Mutating a minibinder against a ChsH2 OB-fold protein

The target was a ChsH2 C-terminal OB-fold domain-containing protein from Burkholderiales.

Target sequence: MTIDLRGYTPQHPQLYRLAADGRSLEFFYAPCPACGKLSFPAMVPGCAHCGASLQDVQPVAHAGGGTLLEFVTLHVPLLPGMDTPRIAADIRIAEGVIEEGVIAVPDESALRVGMDLQAVGVPLPAGEVFTCRFVPADAGAAA

Starting binder: PLYSRPGASMAATLRILADQVVEAMSNAKNEEEAVRMAQEAKDKLKPRLSEDDFEAFVRSLYAKARQYLPEYKSFNN

This is the structural model for those sequences.
């Protein structure tokens, strides 16, 4: 599949944007002026690490992705319309920052705790909108 | 089985399930629908969890809803 998502609207534009390749995502973080650590999402008013104000901090974009921590496969929808099977996970996306996300692989056999993931855009069924999914980092590059 | 959690702690499992419910709720057309969706998910999980784990799931669900759906007042406190 080679859908170019440039021109699509991000589902959560305050959290991420499409990278120049038209597929991968960049996440917006708030760099703390006091301790130097990143906070996510970038609009949080205070640093989760040290408590300093982030009120006037300019967000910075970094390549989206991180380290797989823990994961759960949903076999049955919790709510109508939820696609299953679906793999959802805790992902460390920066030092001290854990975010939940959906991993777009067919089944758990491709996953191991500690593996690198990258964030990519996936089109939603309606409208020209993309959401965020995580995939094994550069798996297709024959690393 | 409703879900499987190979090697995941129960705490992480409950946070992950709560996040998935809130993601679905973000597509609700109004607060009343979001509240019904939250209740439906709670009803589905309650027989699958211990009393303590269900309570922890609900805390995570409401905390996540306050963070991501702040326009909805039903999940405050």
């Amino acid at each position: 599949m080679t859908i170019d998502l440039r021109g699509y609207t991000p589902q959560h534009p305050q959290l991420y944007r499409l990278a120049a390749d038209g597929r991968s995502l960049e996440f917006f973080y708030a760099p703390c002026p006091a301790c130097g650590k990143l906070s996510f999402p970038a609009m949080v008013p205070g640093c989760a690490h040290c408590g300093a104000s982030l009120q006037d901090v300019q967000p910075v974009a970094h390549a989206g992705g991180g380290t797989l921590l823990e994961f759960v496969t949903l076999h049955v929808p919790l709510l109508p319309g939820m696609d299953t099977p679906r793999i959802a996970a805790d992902i460390r996306i920066a030092e001290g920052v854990i975010e939940e996300g959906v991993i777009a692989v067919p089944d758990e056999s491709a996953l191991r705790v500690g593996m690198d993931l990258q964030a990519v855009g996936v089109p939603l069924p309606a409208g020209e909108v993309f959401t965020c999914r995580f995939v094994p980092a550069d798996a297709g590059a024959a690393a | 089985p409703l879900y499987s959690r190979p090697g995941a702690s129960m705490a992480a499992t409950l946070r992950i399930l709560a996040d998935q419910v809130v993601e679905a709720m973000s597509n609700a057309k109004n607060e009343e629908e979001a509240v019904r969706m939250a209740q439906e998910a709670k009803d589905k999980l309650k027989p699958r969890l211990s009393e303590d784990d269900f309570e922890a799931f609900v805390r995570s669900l409401y905390a996540k809803a306050r963070q991501y759906l702040p326009e909805y007042k039903s999940f405050n406190n």

None of these binders was made or tested, so all structures and binding effects are predictions.

The first design combined S4L, L17M and Q20F. Binder Ser4 had hydrogen-bonded to target Thr73 and His75, Leu17 had touched target Leu74, and Gln20 had met target Leu74, Arg86 and Ala88. With these mutations, predicted binding weakened sharply. Met17 kept its contact and Phe20 reached further, but Leu4 let go and binder Leu2 lost its backbone bonds to target His75 and Val76. That loosened N-terminal loop was a plausible cause, though no mutation was isolated.

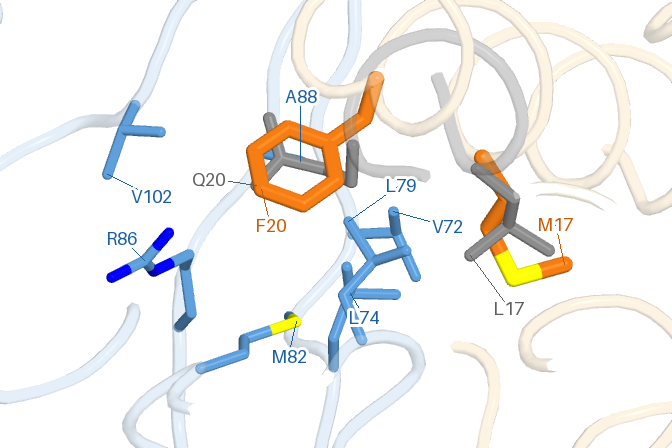
Q20F and L17M near target Leu74, Met82 and Arg86, with old side chains gray, new ones orange and target residues blue. Only one of the repeated predictions is pictured each time, with dashes for its possible hydrogen bonds; the text goes by what most predictions agree on, which may be fewer bonds.

Next came Y3Q, P6Y and L45I. Tyr3 had rested on target Val72 and Leu74, Pro6 on target Phe71 and Glu108, and Leu45 on target Leu78. With these in place, modelled binding was much weaker than for the parent sequence. Gln3 found no stable partner, Tyr6 kept only Phe71, and Ile45 just grazed Leu78. Binder Leu2 again lost its backbone pairing, suggesting that the loop mattered.

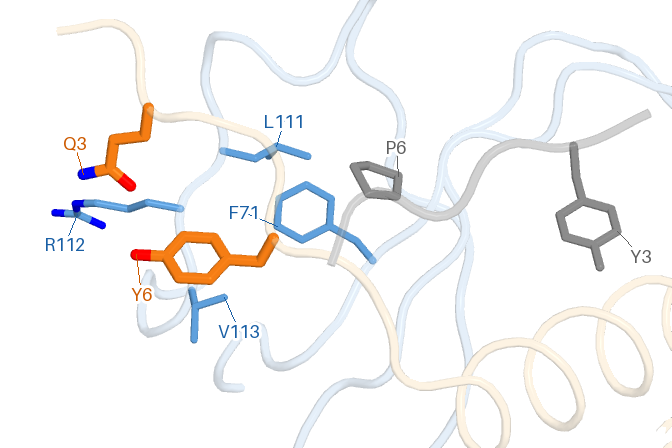
Y3Q and P6Y with target Phe71, Leu111 and Arg112, the old binder overlaid on the new pose.

E23D shortened a first-helix side chain that had formed a salt bridge with target Arg133. The prediction showed essentially no change in binding. Asp23 lost the bridge, which therefore seemed dispensable here. The parent sequence stayed.

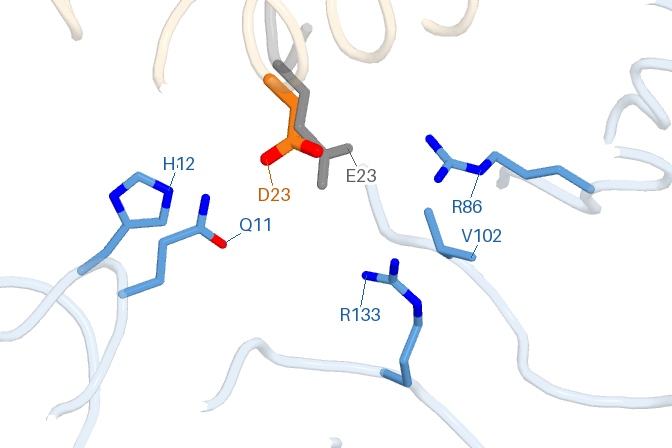
E23D with target Gln11, His12, Arg86 and Arg133.

A41L enlarged a second-helix residue lying against target Leu79. With it, computed binding fell steeply. Leu41 contacted target Leu78 instead, while binder Lys44 and Leu45 lost their packing there, so the added bulk probably displaced them.

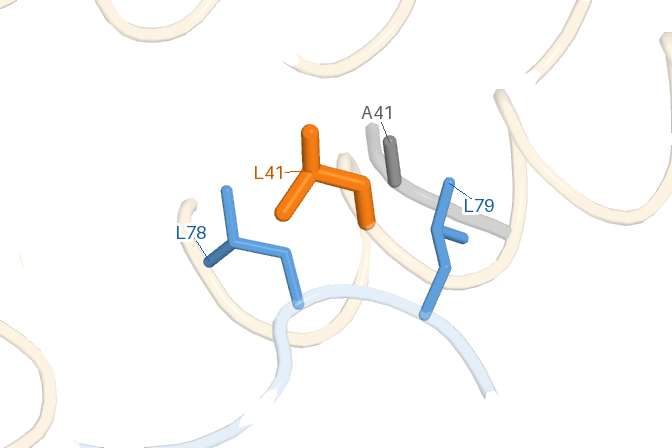
A41L beside target Leu78 and Leu79.

Another design joined R5A, Q20Y and A41T. Arg5 had only brushed target Phe71 and Val72, Gln20 had hydrogen-bonded to target Arg86, and Ala41 had touched target Leu79. Binding was predicted to be weaker than for the parent sequence. Tyr20 gained hydrogen bonds to the target backbone, but Thr41 made little contact and binder Ser9 lost its bonds to target Glu70. Those losses may have outweighed the gain.

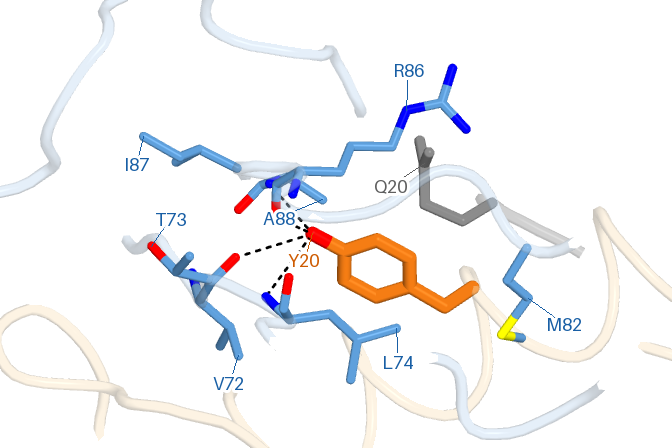
Q20Y among target Val72, Leu74, Arg86 and Ala88.

S4D altered the loop serine bonded to target Thr73 and His75. The computed effect was a decrease in binding. Asp4 kept the same bonds, so the contacts did not explain the result.

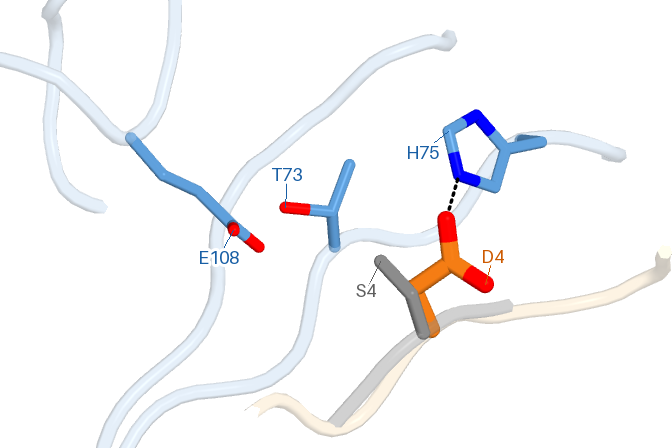
S4D with target Thr73, His75 and Glu108.

D19L replaced a first-helix aspartate that had sat against target Glu100, another negative charge. With D19L, predicted binding improved. Leu19 still touched Glu100, and new salt bridges linked binder Arg15 to that glutamate and binder Glu23 to target Arg86. Relief of charge repulsion was the likely reason. This became the parent sequence.

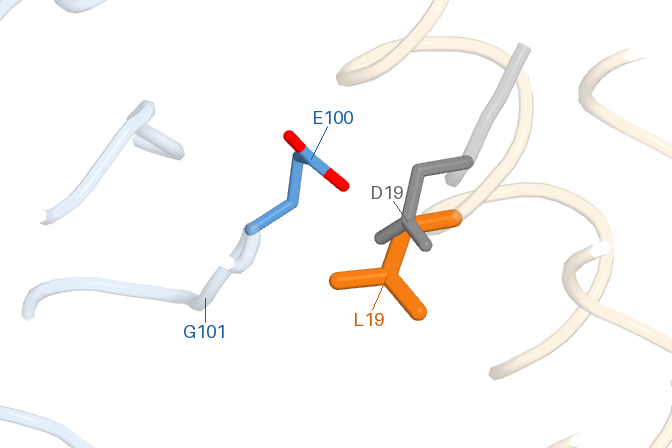
D19L beside target Glu100 and Gly101.

E40Q neutralized a second-helix residue resting on target Leu79. With it in place, modelled binding about matched the parent sequence. Gln40 kept the contact, which apparently needed no charge. The mutation was not retained.

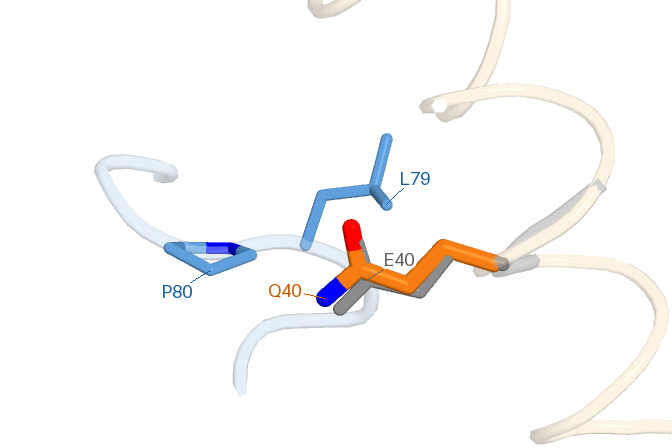
E40Q near target Leu79 and Pro80.

Q20L, E23D and A24V came together on the first helix. Gln20 had contacted target Leu74, Arg86 and Ala88, Glu23 had bridged target Arg86 and Arg133, and Ala24 had touched target Leu79. The predicted result was an increase in binding. Leu20 traded a hydrogen bond to Arg86 for packing, Asp23 kept the bridges and added target Val102, and Val24 reached target Met82. Better coverage of this greasy patch probably helped, though no single mutation could be credited. All three entered the parent sequence.

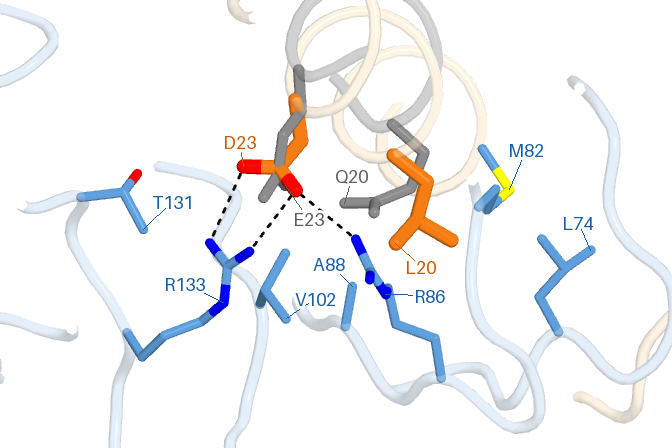
Q20L and E23D with target Leu74, Arg86, Ala88 and Arg133.

K64H changed a third-helix lysine that had formed salt bridges with target Glu99 and Glu100. With K64H, computed binding weakened greatly. His64 held no lasting contact, presumably because a shorter, mostly neutral side chain could not engage those acids.

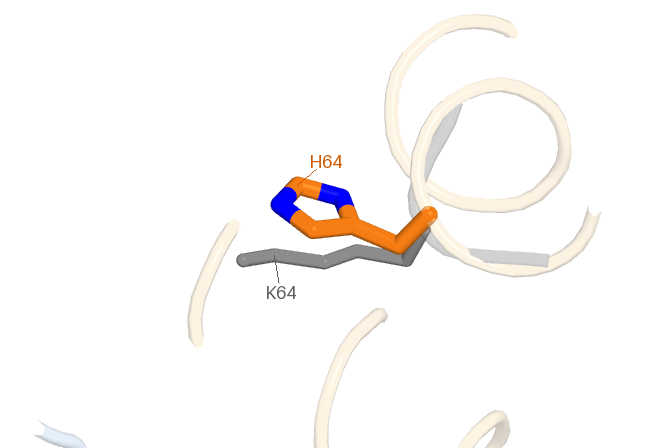
K64H, with the old binder overlaid on the new pose and no target residue near enough to draw.

I16A, L20V and K64F followed. Ile16 had nestled among target Phe71, Val72, Ala88 and Ala89, Leu20 had covered target Leu74, Arg86 and Ala88, and Lys64 had paired with the target glutamates. Predicted binding was weaker than for the parent sequence. Ala16 kept only Val72 and Ala88, Val20 left Leu74 and Ala88, and Phe64 touched Glu100 without offering a charge. Lost packing and lost salt bridges could both have contributed.

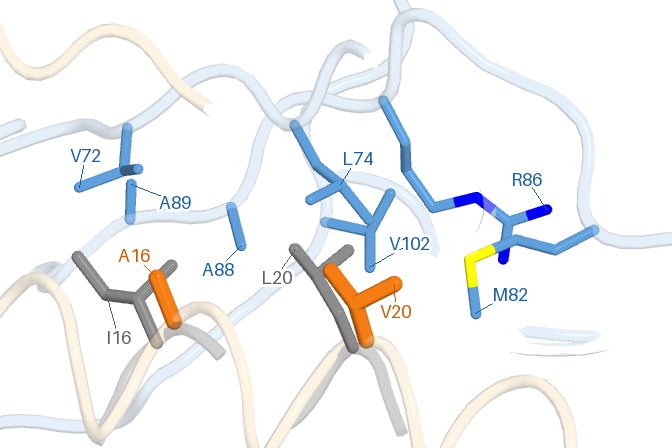
I16A and L20V with target Val72, Leu74, Met82 and Ala88.

Y68A removed a third-helix ring that had lain on target His12 and Leu15, from a residue hydrogen-bonded to target Gln14 and Glu99. The modelled effect was reduced binding. Ala68 only skimmed His12, and binder Leu20 slipped off target Leu74, so the cost may have been partly indirect.

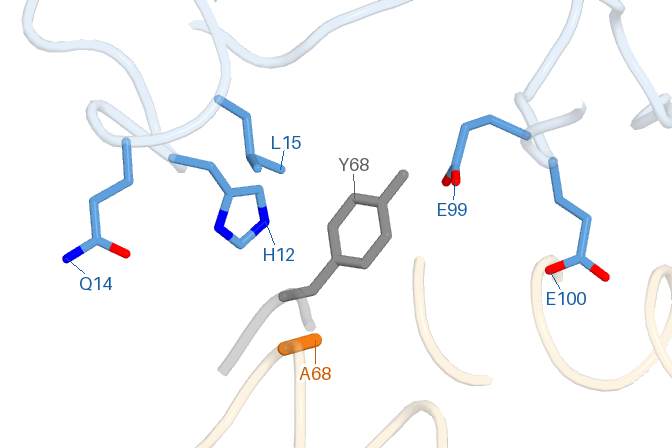
Y68A with target His12, Gln14, Leu15 and Glu99.

I16L, Q67E and Y68R changed that tyrosine, the isoleucine on the target strands, and Gln67, which had contacted target Gln14, Leu15, Pro41 and Glu99. With these, predicted binding held steady. Glu67 and Arg68 largely disengaged, while Leu16 kept the isoleucine's partners and added target Glu100. First-helix gains may have offset the losses. The parent sequence was kept.

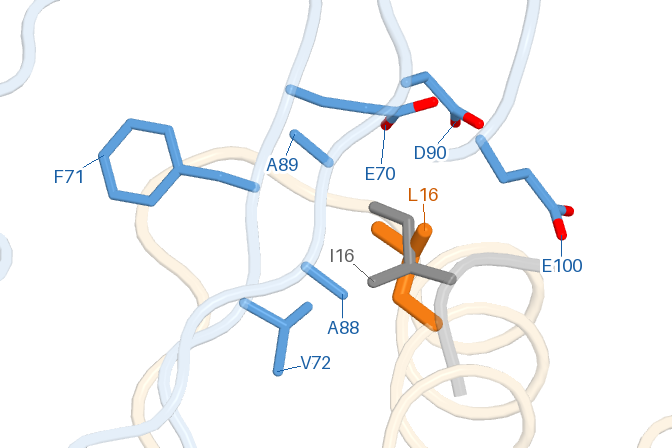
I16L among target Phe71, Val72, Ala88, Ala89 and Glu100.

In T13V, I16L and L19A, the old residues had touched target Val72, the strand patch around Ala88, and Glu100 and Gly101, respectively. Computed binding stayed level with the parent sequence, which remained in use. Val13 kept Val72, Leu16 spread further, and Ala19 hardly reached Glu100. This fitted the idea that losing the acid at binder position 19 mattered more than gaining leucine.

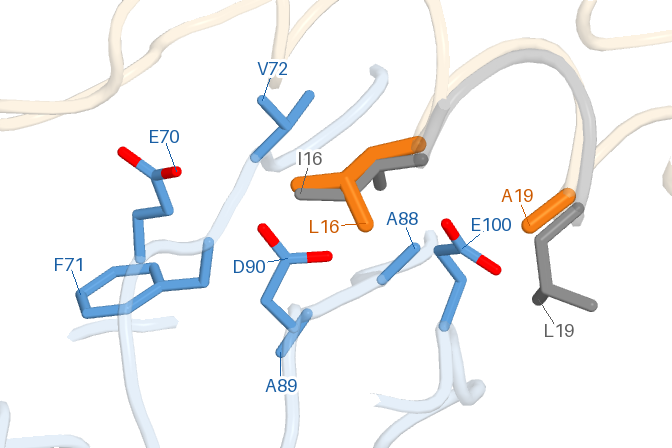
I16L and L19A with target Val72, Ala88, Asp90 and Glu100.

S4D was then applied to the current parent sequence, where Ser4 still bonded to target Thr73 and His75. No real change in binding was predicted, and it was not adopted. Asp4 again preserved those bonds, leaving the difference from its earlier result unexplained.

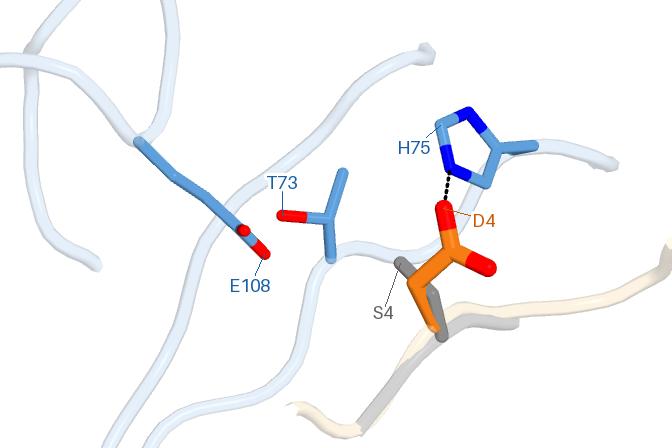
S4D beside target Thr73, His75 and Glu108.

A12F, I16A and Q67E were combined next. Ala12 had touched target Glu70, Ile16 the strand patch, and Gln67 target Glu99 and nearby loops. With these, modelled binding was about unchanged. Ala16 kept only target Val72, but Phe12 spread onto target Phe71, Val72, Ala89 and Asp90, perhaps filling the vacated space. Glu67 sat near the like-charged Glu99. None was carried forward.

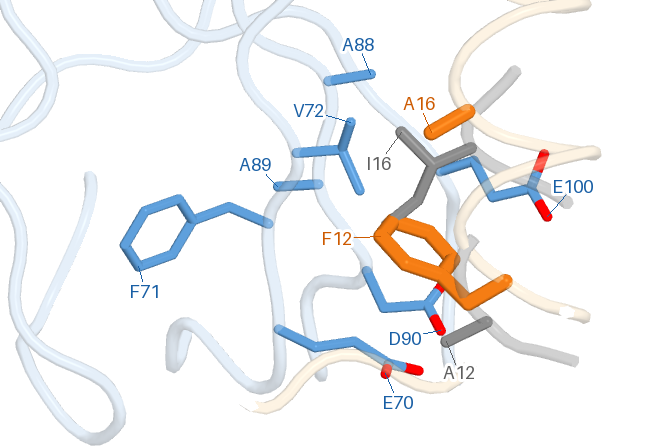
A12F and I16A with target Glu70, Phe71, Val72, Ala89 and Asp90.

L19D, L20Q and D23E restored starting residues. Leu19 had lain on target Glu100 and Gly101, Leu20 on target Leu74, Arg86 and Ala88, and Asp23 had bridged target Arg86 and Arg133. Predicted binding was far weaker than for the parent sequence. Glu23 kept the bridges and Gln20 regained its hydrogen bond, but Asp19 faced target Glu99 and Glu100, and binder Arg15 lost its bridge to the latter. Renewed repulsion probably contributed.

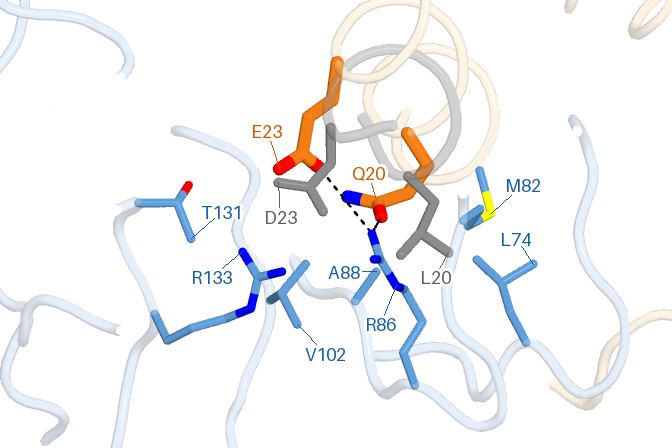
L20Q and D23E with target Leu74, Arg86, Ala88 and Arg133.

The best design overall carried D19L, Q20L, E23D and A24V. It was predicted to bind far better than the start, with a confidently modelled interface.

Final binder: PLYSRPGASMAATLRILALLVVDVMSNAKNEEEAVRMAQEAKDKLKPRLSEDDFEAFVRSLYAKARQYLPEYKSFNN

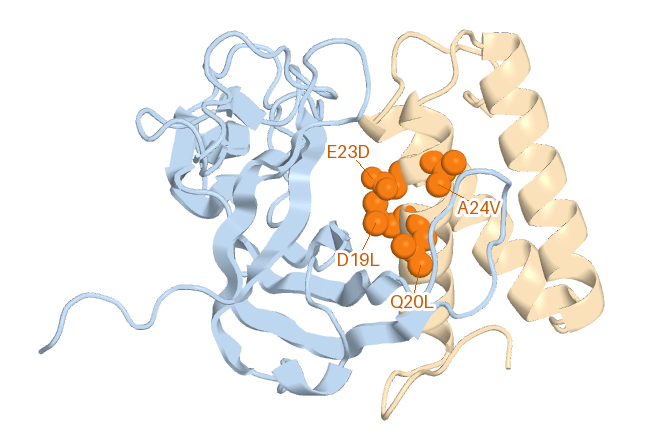
The final complex, with the target pale blue, the binder pale orange and side chains that differ from the start as orange spheres.

The predictions favored a binder whose N-terminal loop, with Leu2, Tyr3 and Ser4, lay along target Val72 to Val76 and paired with its backbone. On the first helix, they favored hydrophobic bulk at position 16 (or possibly 12), a nonpolar residue at 19, and Leu20 with Val24 over target Leu74, Leu79, Met82 and Ala88. Either acid at binder position 23 could reach target Arg86 and Arg133. Target Glu99 and Glu100 were best met by long, positive side chains, as in binder Arg15 and Lys64, with tyrosine preferred to alanine at nearby position 68. The changes to avoid, by these predictions, were an acid at 19, extra bulk at 41, loss of Lys64, and anything that unpaired the N-terminal loop.